Client: Which surface of the target does this minibinder cover? The target is a bacterial carboxymuconolactone decarboxylase-like domain-containing protein.

Target sequence: MDEKTDLLICLGAATAANCIPCFDYYFKKASAAGIPAEEVRKAVELACKIKTGSGLVMKNGIRDITGQEWEYEQSGDGKTDYPCCKK

Starting binder: SLEERARDIVREIFDRQFGPKNSPVFNYMVDLVLEGDSPLKGFAIMAAALLAAAPNPEEYREPVRRFLRVMREAEQ

Predicted complex (target, then binder):
């Protein structure tokens, strides 16, 4: 597997693992290797969407186990209250 | 095909974490991968993202080995 593919996979994994130091390390390597920022953006976007889907599966599992349909405050697209999304 | 083999391996990883009853979410994730320029790279990113959340990542060594073989074959 070539270096570009390796680094994009590592950037996706760091995103999914919530590891900012990991991401910084691999992003510096990707930049030194000449990987376009757009390629990094695509890898990050995919990893974030996978994380969102995993969260949905967990909510479904909780409902199935507890028998309860709890309403959670949703961090949905376009309507999140998280500081990183508002400022 | 190599793409189908990659998808099947990622499905195995997904099912070990979430069980087989969540196929609609898996199919949506596959659709996201297929929208990209390189489905094999997308499946690799998906596998890595799923494994990043796994509690016992060493249990996935065998499917990861098979996945890396698919990637190696794609370079031929």
């Amino acid at each position: 597997m070539d270096e570009k593919t390796d680094l994009l996979i590592c950037l996706g994994a760091a995103t999914a693992a919530n590891c900012i130091p990991c991401f910084d390390y691999y992003f510096k390597k990707a930049s030194a290797a000449g990987i376009p920022a757009e390629e990094v953006r695509k890898a990050v976007e995919l990893a974030c969407k996978i994380k969102t889907g995993s969260g949905l599966v967990m909510k479904n599992g909780i409902r199935d186990i507890t028998g309860q349909e709890w309403e959670y405050e949703q961090s949905g697209d376009g309507k999140t209250d998280y500081p990183c999304c508002k400022k | 095909s190599l793409e189908e083999r990659a998808r099947d391996i990622v499905r195995e990883i997904f099912d070990r974490q979430f069980g087989p009853k969540n196929s609609p979410v898996f199919n949506y994730m596959v659709d996201l991968v297929l929208e990209g320029d390189s489905p094999l790279k997308g499946f690799a990113i998906m596998a890595a993202a799923l494994l990043a959340a796994a509690p016992n990542p060493e249990e996935y060594r065998e499917p990861v080995r098979r996945f890396l073989r698919v990637m190696r074959e794609a370079e031929q």

Consultant: It covers a mostly helical, largely nonpolar surface. Binder helix 3 lies across target I9, A13, A16 and I50, while helices 1 and 2 follow the target from L46 to V57. Helix 4 meets the target's N-terminus. The structures, and every verdict on whether binding rises, falls or holds, are computed rather than measured. Each step modifies the best design so far, the incumbent, and is compared with it.

Client: Binder F18, in helix 1, rests against target S54 and V57. What does F18->Y do?

Consultant: The modelled interface deteriorates. No reliable pose emerges, so a cost for accommodating the added hydroxyl in this design is only a guess.

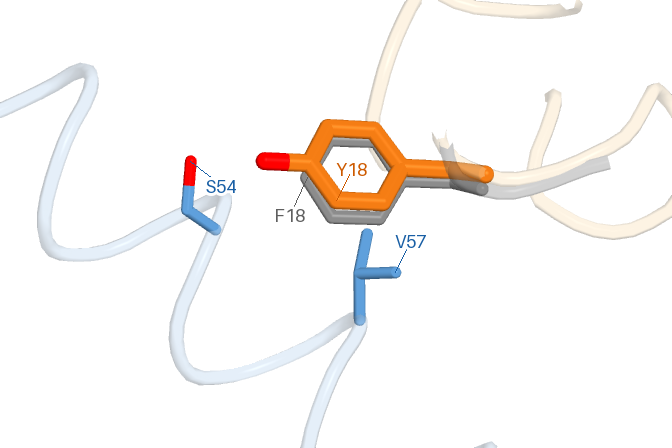
F18->Y beside target S54 and V57, with the old side chain gray, the new one orange and target residues blue. Each close-up shows one of several predicted models, with close polar atoms joined by dashes; some don't hold up in repeat predictions, and the text doesn't count them.

Client: Suppose F18->Y comes with I45->Y, in helix 3, where the isoleucine touches target I9, A43 and L46.

Consultant: The pair underperforms badly in silico, and its placement is uncertain. Tyrosine may be too bulky for the space the isoleucine fills, although I45->Y is not assessed alone.

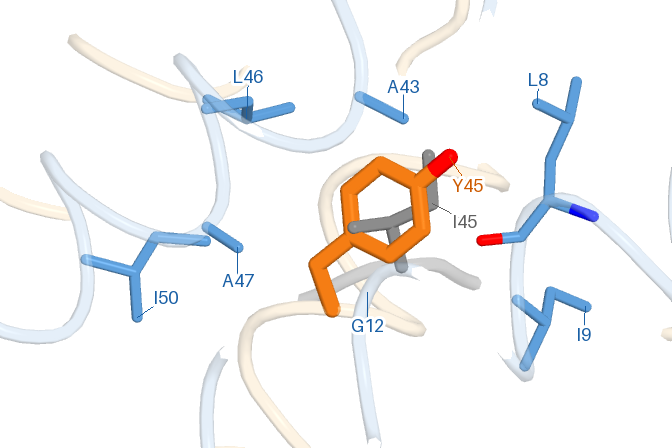
I45->Y among target residues including I9, A43 and L46.

Client: And F18->N, replacing the ring that meets target S54 and V57?

Consultant: That is predicted to be strongly deleterious. The new contacts are unresolved, but a short polar amide probably cannot cover the target's valine as an aromatic ring does.

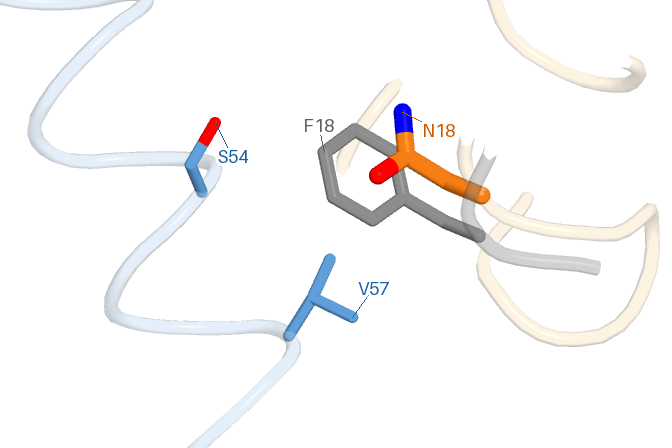
F18->N near target S54 and V57.

Client: In helix 3, binder L50 touches target I50. How does L50->I fare?

Consultant: The modelled interaction gets weaker, with no dependable structure to explain it. Isoleucine matches leucine in size but branches closer to the backbone, which may suit this helical site less well.

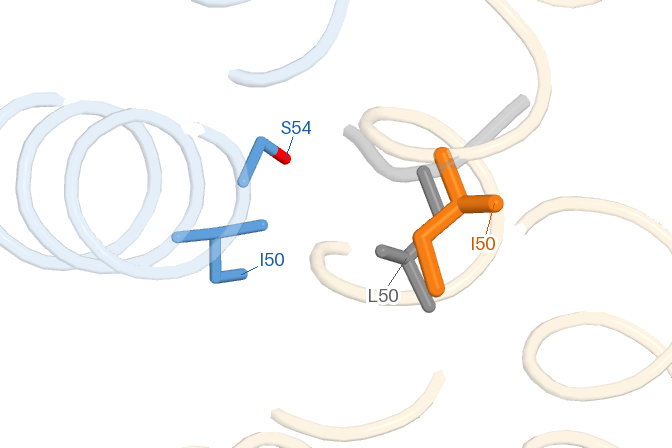
Binder L50->I beside target I50 and S54.

Client: Binder M29 reaches from helix 2 to target I50 and G53. What about M29->A?

Consultant: The modelled interface deteriorates sharply, and the binder cannot be placed with confidence. Glycine leaves a shallow hollow on a helix surface, which methionine can fill and alanine probably cannot reach.

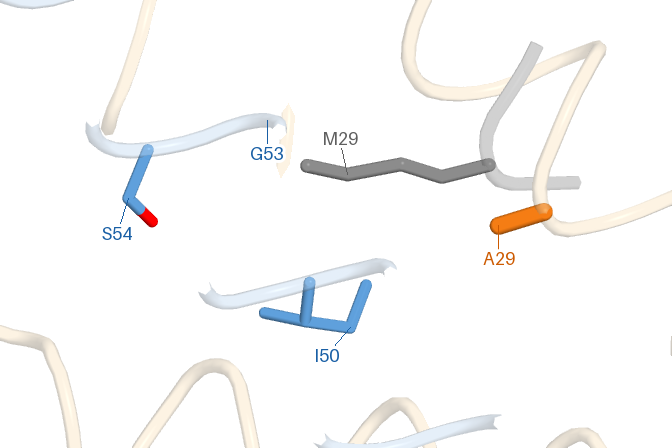
M29->A facing target I50, G53 and S54.

Client: Back at binder L50, against target I50, what happens with L50->F?

Consultant: It is predicted to be neutral, so the incumbent stays. The ring keeps that contact. Elsewhere, binder K21 gains a salt bridge to target D64, and binder I45 reaches target G12 and A47. There seems to be room for a ring, but the extra contacts bring no clear advantage.

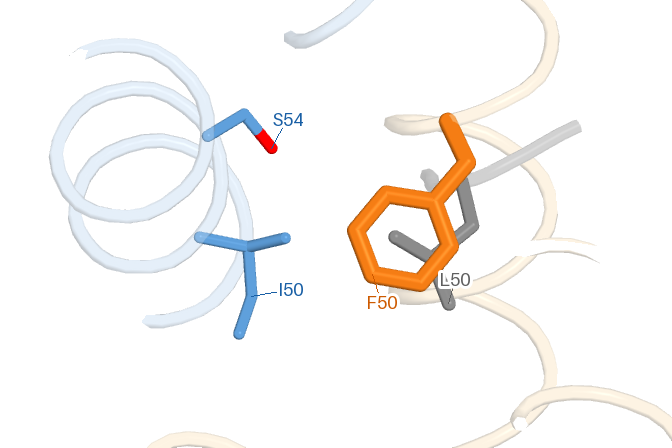
Binder L50->F beside target I50 and S54.

Client: Binder M71, in helix 4, lies against target M1. What is the verdict on M71->A?

Consultant: It underperforms in silico. The geometry is uncertain, but shortening the side chain plausibly removes useful nonpolar contact with the target's N-terminus.

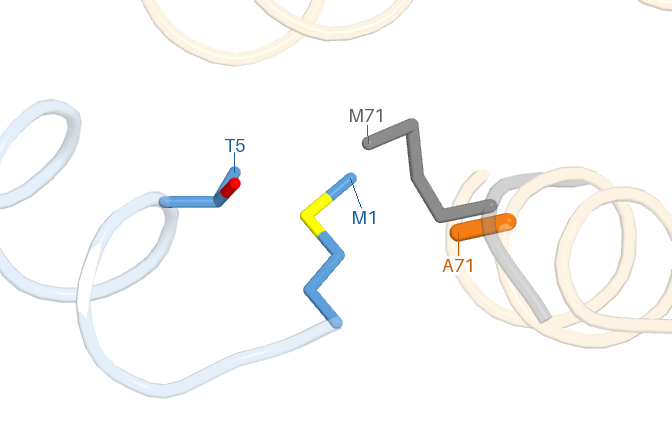
M71->A near target M1 and T5.

Client: Take F14->S in helix 1 together with L68->S in helix 4. The original residues only graze target V57 and M1, respectively.

Consultant: The modelled interaction gets much weaker, and no trustworthy pose results. Such marginal contacts hardly explain that. These large nonpolar residues may support the binder's own fold, though the loss cannot be assigned to either one.

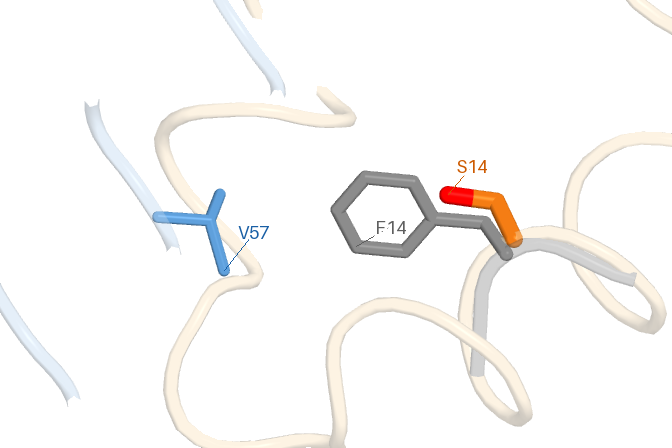
F14->S near target V57, with the variant laid onto the earlier design's pose.

Client: Binder A44, in helix 3, sits against target I9. How about A44->F?

Consultant: This change is predicted to be highly deleterious. Without a reliable structure, I can only infer that the helices approach too closely here to admit a phenyl ring.

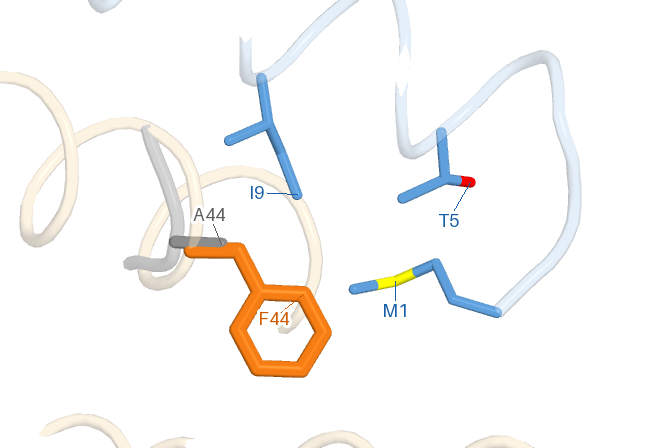
A44->F beside target M1, T5 and I9.

Client: Binder V25, in helix 2, covers target G53 and V57. What follows from V25->K?

Consultant: The modelled interface deteriorates, leaving the starting design as the incumbent. Where the lysine settles is unclear, but this patch offers no obvious partner to compensate for partly burying a charge.

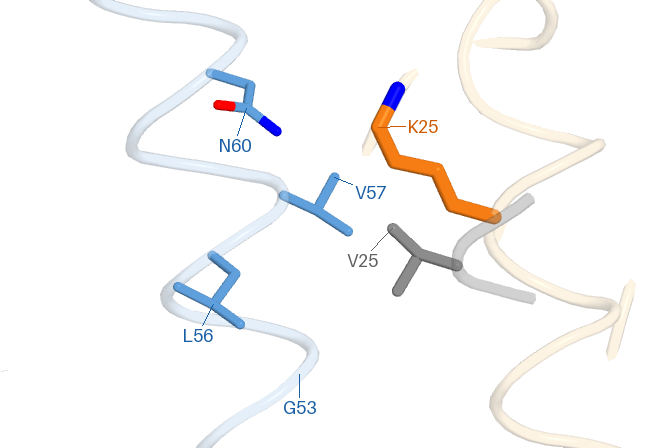
V25->K near target G53, L56, V57 and N60.

Client: Binder K41, in helix 3, just brushes target T5. What does K41->L do?

Consultant: It outperforms the incumbent in silico and is carried forward. The leucine lies against target L8 and I9, and binder I45 picks up target A47. A nonpolar side chain probably suits these aliphatic neighbours better than a charged one does.

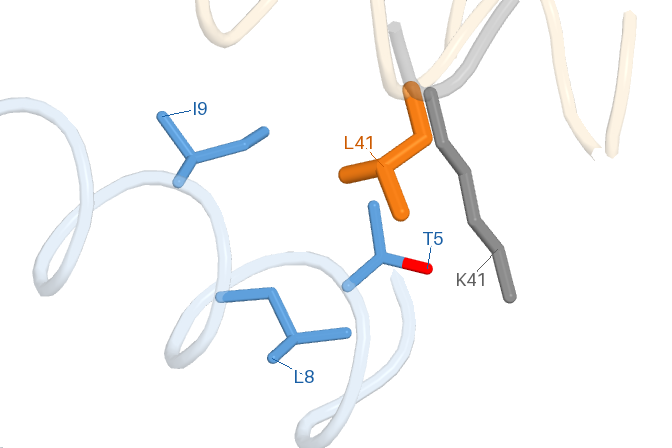
K41->L beside target T5, L8 and I9.

Client: On that background, what about M29->Y, where the methionine contacts target I50 and G53?

Consultant: The modelled interaction gets weaker, so methionine stays. Tyrosine keeps both contacts and hydrogen-bonds to the backbone of target I50 and S54, while binder L32 gains target L46. However, binder F14 loses target V57, and binder V25 loses target G53. The rigid ring may disturb nearby packing by more than its hydrogen bonds repay.

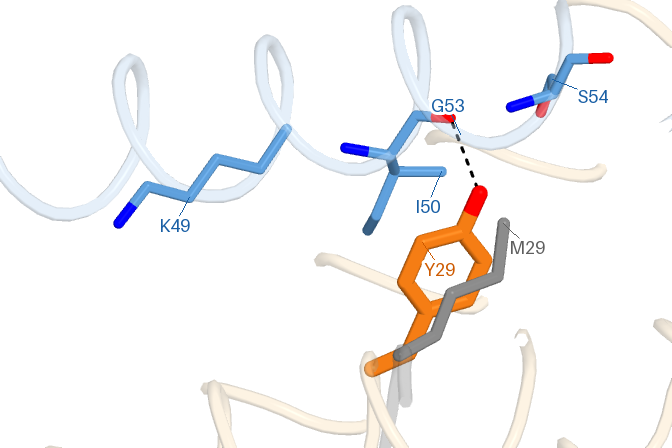
M29->Y facing target K49, I50, G53 and S54.

Client: Binder L32, in helix 2, leans on target K49. How does L32->A compare?

Consultant: The modelled interface improves greatly, making this the new incumbent. Alanine still touches target K49, binder E35 now forms a salt bridge with that lysine, and binder Y28 reaches target G53. Binder F14, I45 and A48 lose contact with target V57, A47 and A13, respectively. The smaller side chain probably lets helix 2 settle so that its neighbours engage the target.

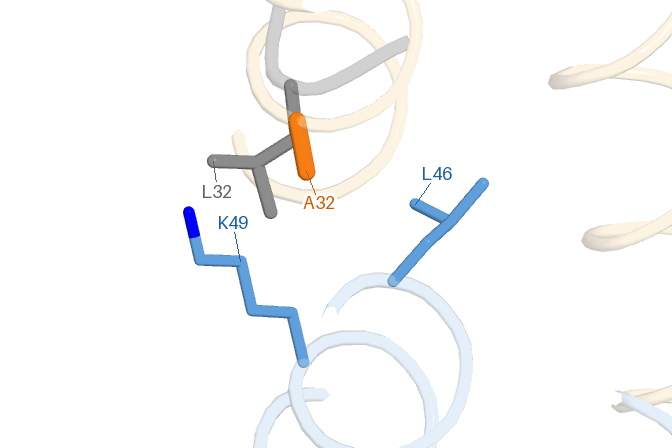
L32->A beside target L46 and K49.

Client: Consider F18->Y with A53->L. Binder F18 meets target S54 and V57, while binder A53, in helix 3, has no consistent target contact.

Consultant: The pair is predicted to be beneficial, and both changes join the incumbent. Binder Y18 keeps the ring's contacts and hydrogen-bonds to target S54, and binder L53 reaches target A16. Binder K21 also forms a salt bridge with target D64, and binder Y28 meets target K49. Since F18->Y alone underperforms in the starting design, either the leucine supplies the gain or tyrosine fits better in its altered surroundings. This step cannot separate those explanations.

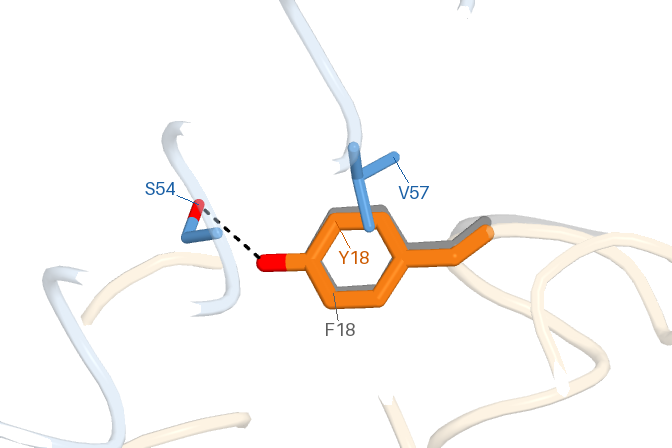
F18->Y beside target S54 and V57.

Client: What if M29->Y, at target I50 and G53, is combined with I45->L, at target I9, A43 and L46?

Consultant: That variant underperforms by a wide margin in silico and is set aside. Both new residues keep those partners, and the tyrosine again bonds to the target backbone. Yet binder Y18 loses its hydrogen bond to target S54, and binder Y28 comes away from target T52 and G53. A ring at binder position 29 may again unsettle its neighbours, but the leucine's share is unknown.

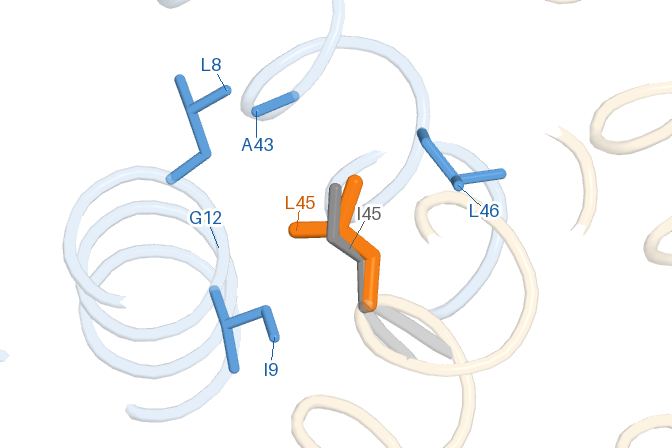
I45->L among target L8, I9, G12, A43 and L46.

Client: Binder M46, in helix 3, also touches target I50. What is expected of M46->W?

Consultant: The modelled interface deteriorates severely, so the incumbent stands. Tryptophan retains the contact and binder L41 gains target I9, but binder Y28 loses target K49, T52 and G53. The bulky indole may push helix 2 out of position.

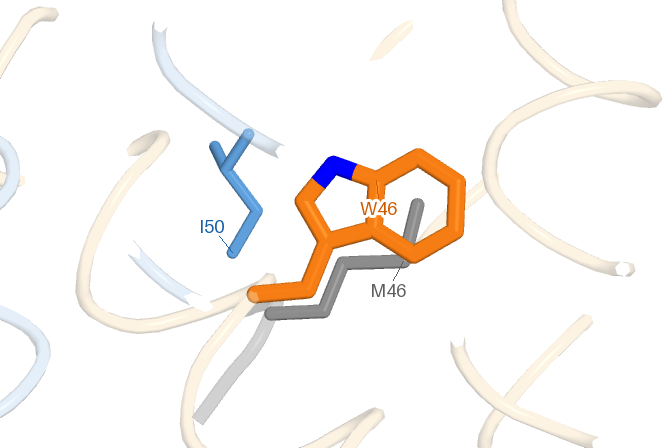
M46->W against target I50.

Client: And Y28->H with L53->M? Binder Y28, in helix 2, spans target K49, T52 and G53, and binder L53 touches target A16.

Consultant: The modelled interaction is essentially unchanged, and neither change is kept. Histidine finds no steady partner, whereas methionine keeps target A16 and adds target I50, K51 and S54. Binder L41 gains target I9 too. A loss at one site may offset a gain at the other, but neither is isolated.

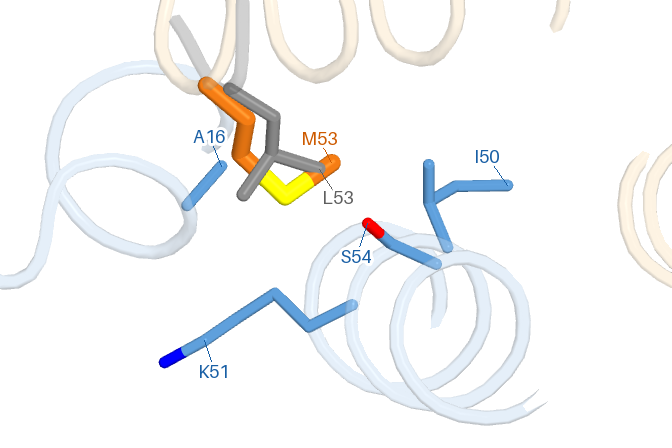
L53->M among target A16, I50, K51 and S54.

Client: Which design comes out best overall?

Consultant: The one carrying F18->Y, L32->A, K41->L and A53->L. It far outperforms the starting binder in silico, and its interface is predicted with confidence.

Final binder: SLEERARDIVREIFDRQYGPKNSPVFNYMVDAVLEGDSPLLGFAIMAAALLALAPNPEEYREPVRRFLRVMREAEQ

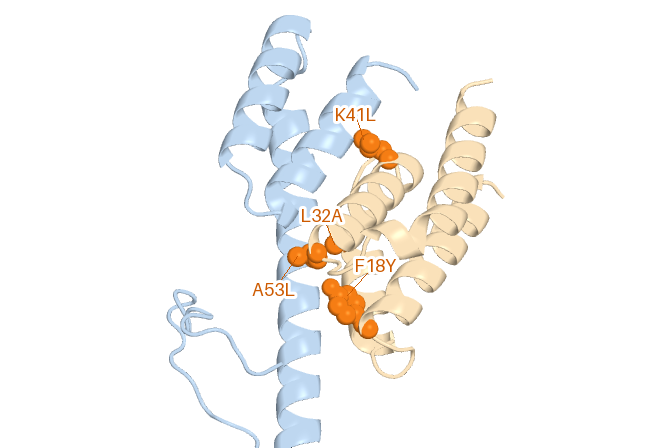
The whole final complex, with the target pale blue, the binder pale orange and side chains that differ from the start as orange spheres.

Client: So what does this target want from a binder?

Consultant: The predictions favor a closely fitted nonpolar centre. Binder M29, M46, A49 and L50 surround target I50, with phenylalanine also tolerated at binder position 50. Binder I45 sits among target I9, A43 and L46, and leucine at binder position 41 extends the patch to target L8. Along target G53 to V57, the models favor an aromatic ring at binder position 18 and valine over lysine at 25. Binder positions 32 and 44 do better with alanine than with the larger residues compared.

Around that centre, the best model pairs binder K21, E35 and D37 with target D64, K49 and K42, respectively, while binder M71 and E75 hold the target's N-terminus. Binder Y18 and L53 are supported only as a pair.

The predictions argue against rings at binder positions 29, 44, 46 and probably 45, against trimming binder M29 or M71 to alanine, and against replacing binder F14 and L68 together with serine. Above all, they favor side chains that fit while leaving their neighbours' contacts intact, since a new hydrogen bond may not repay the packing lost around it.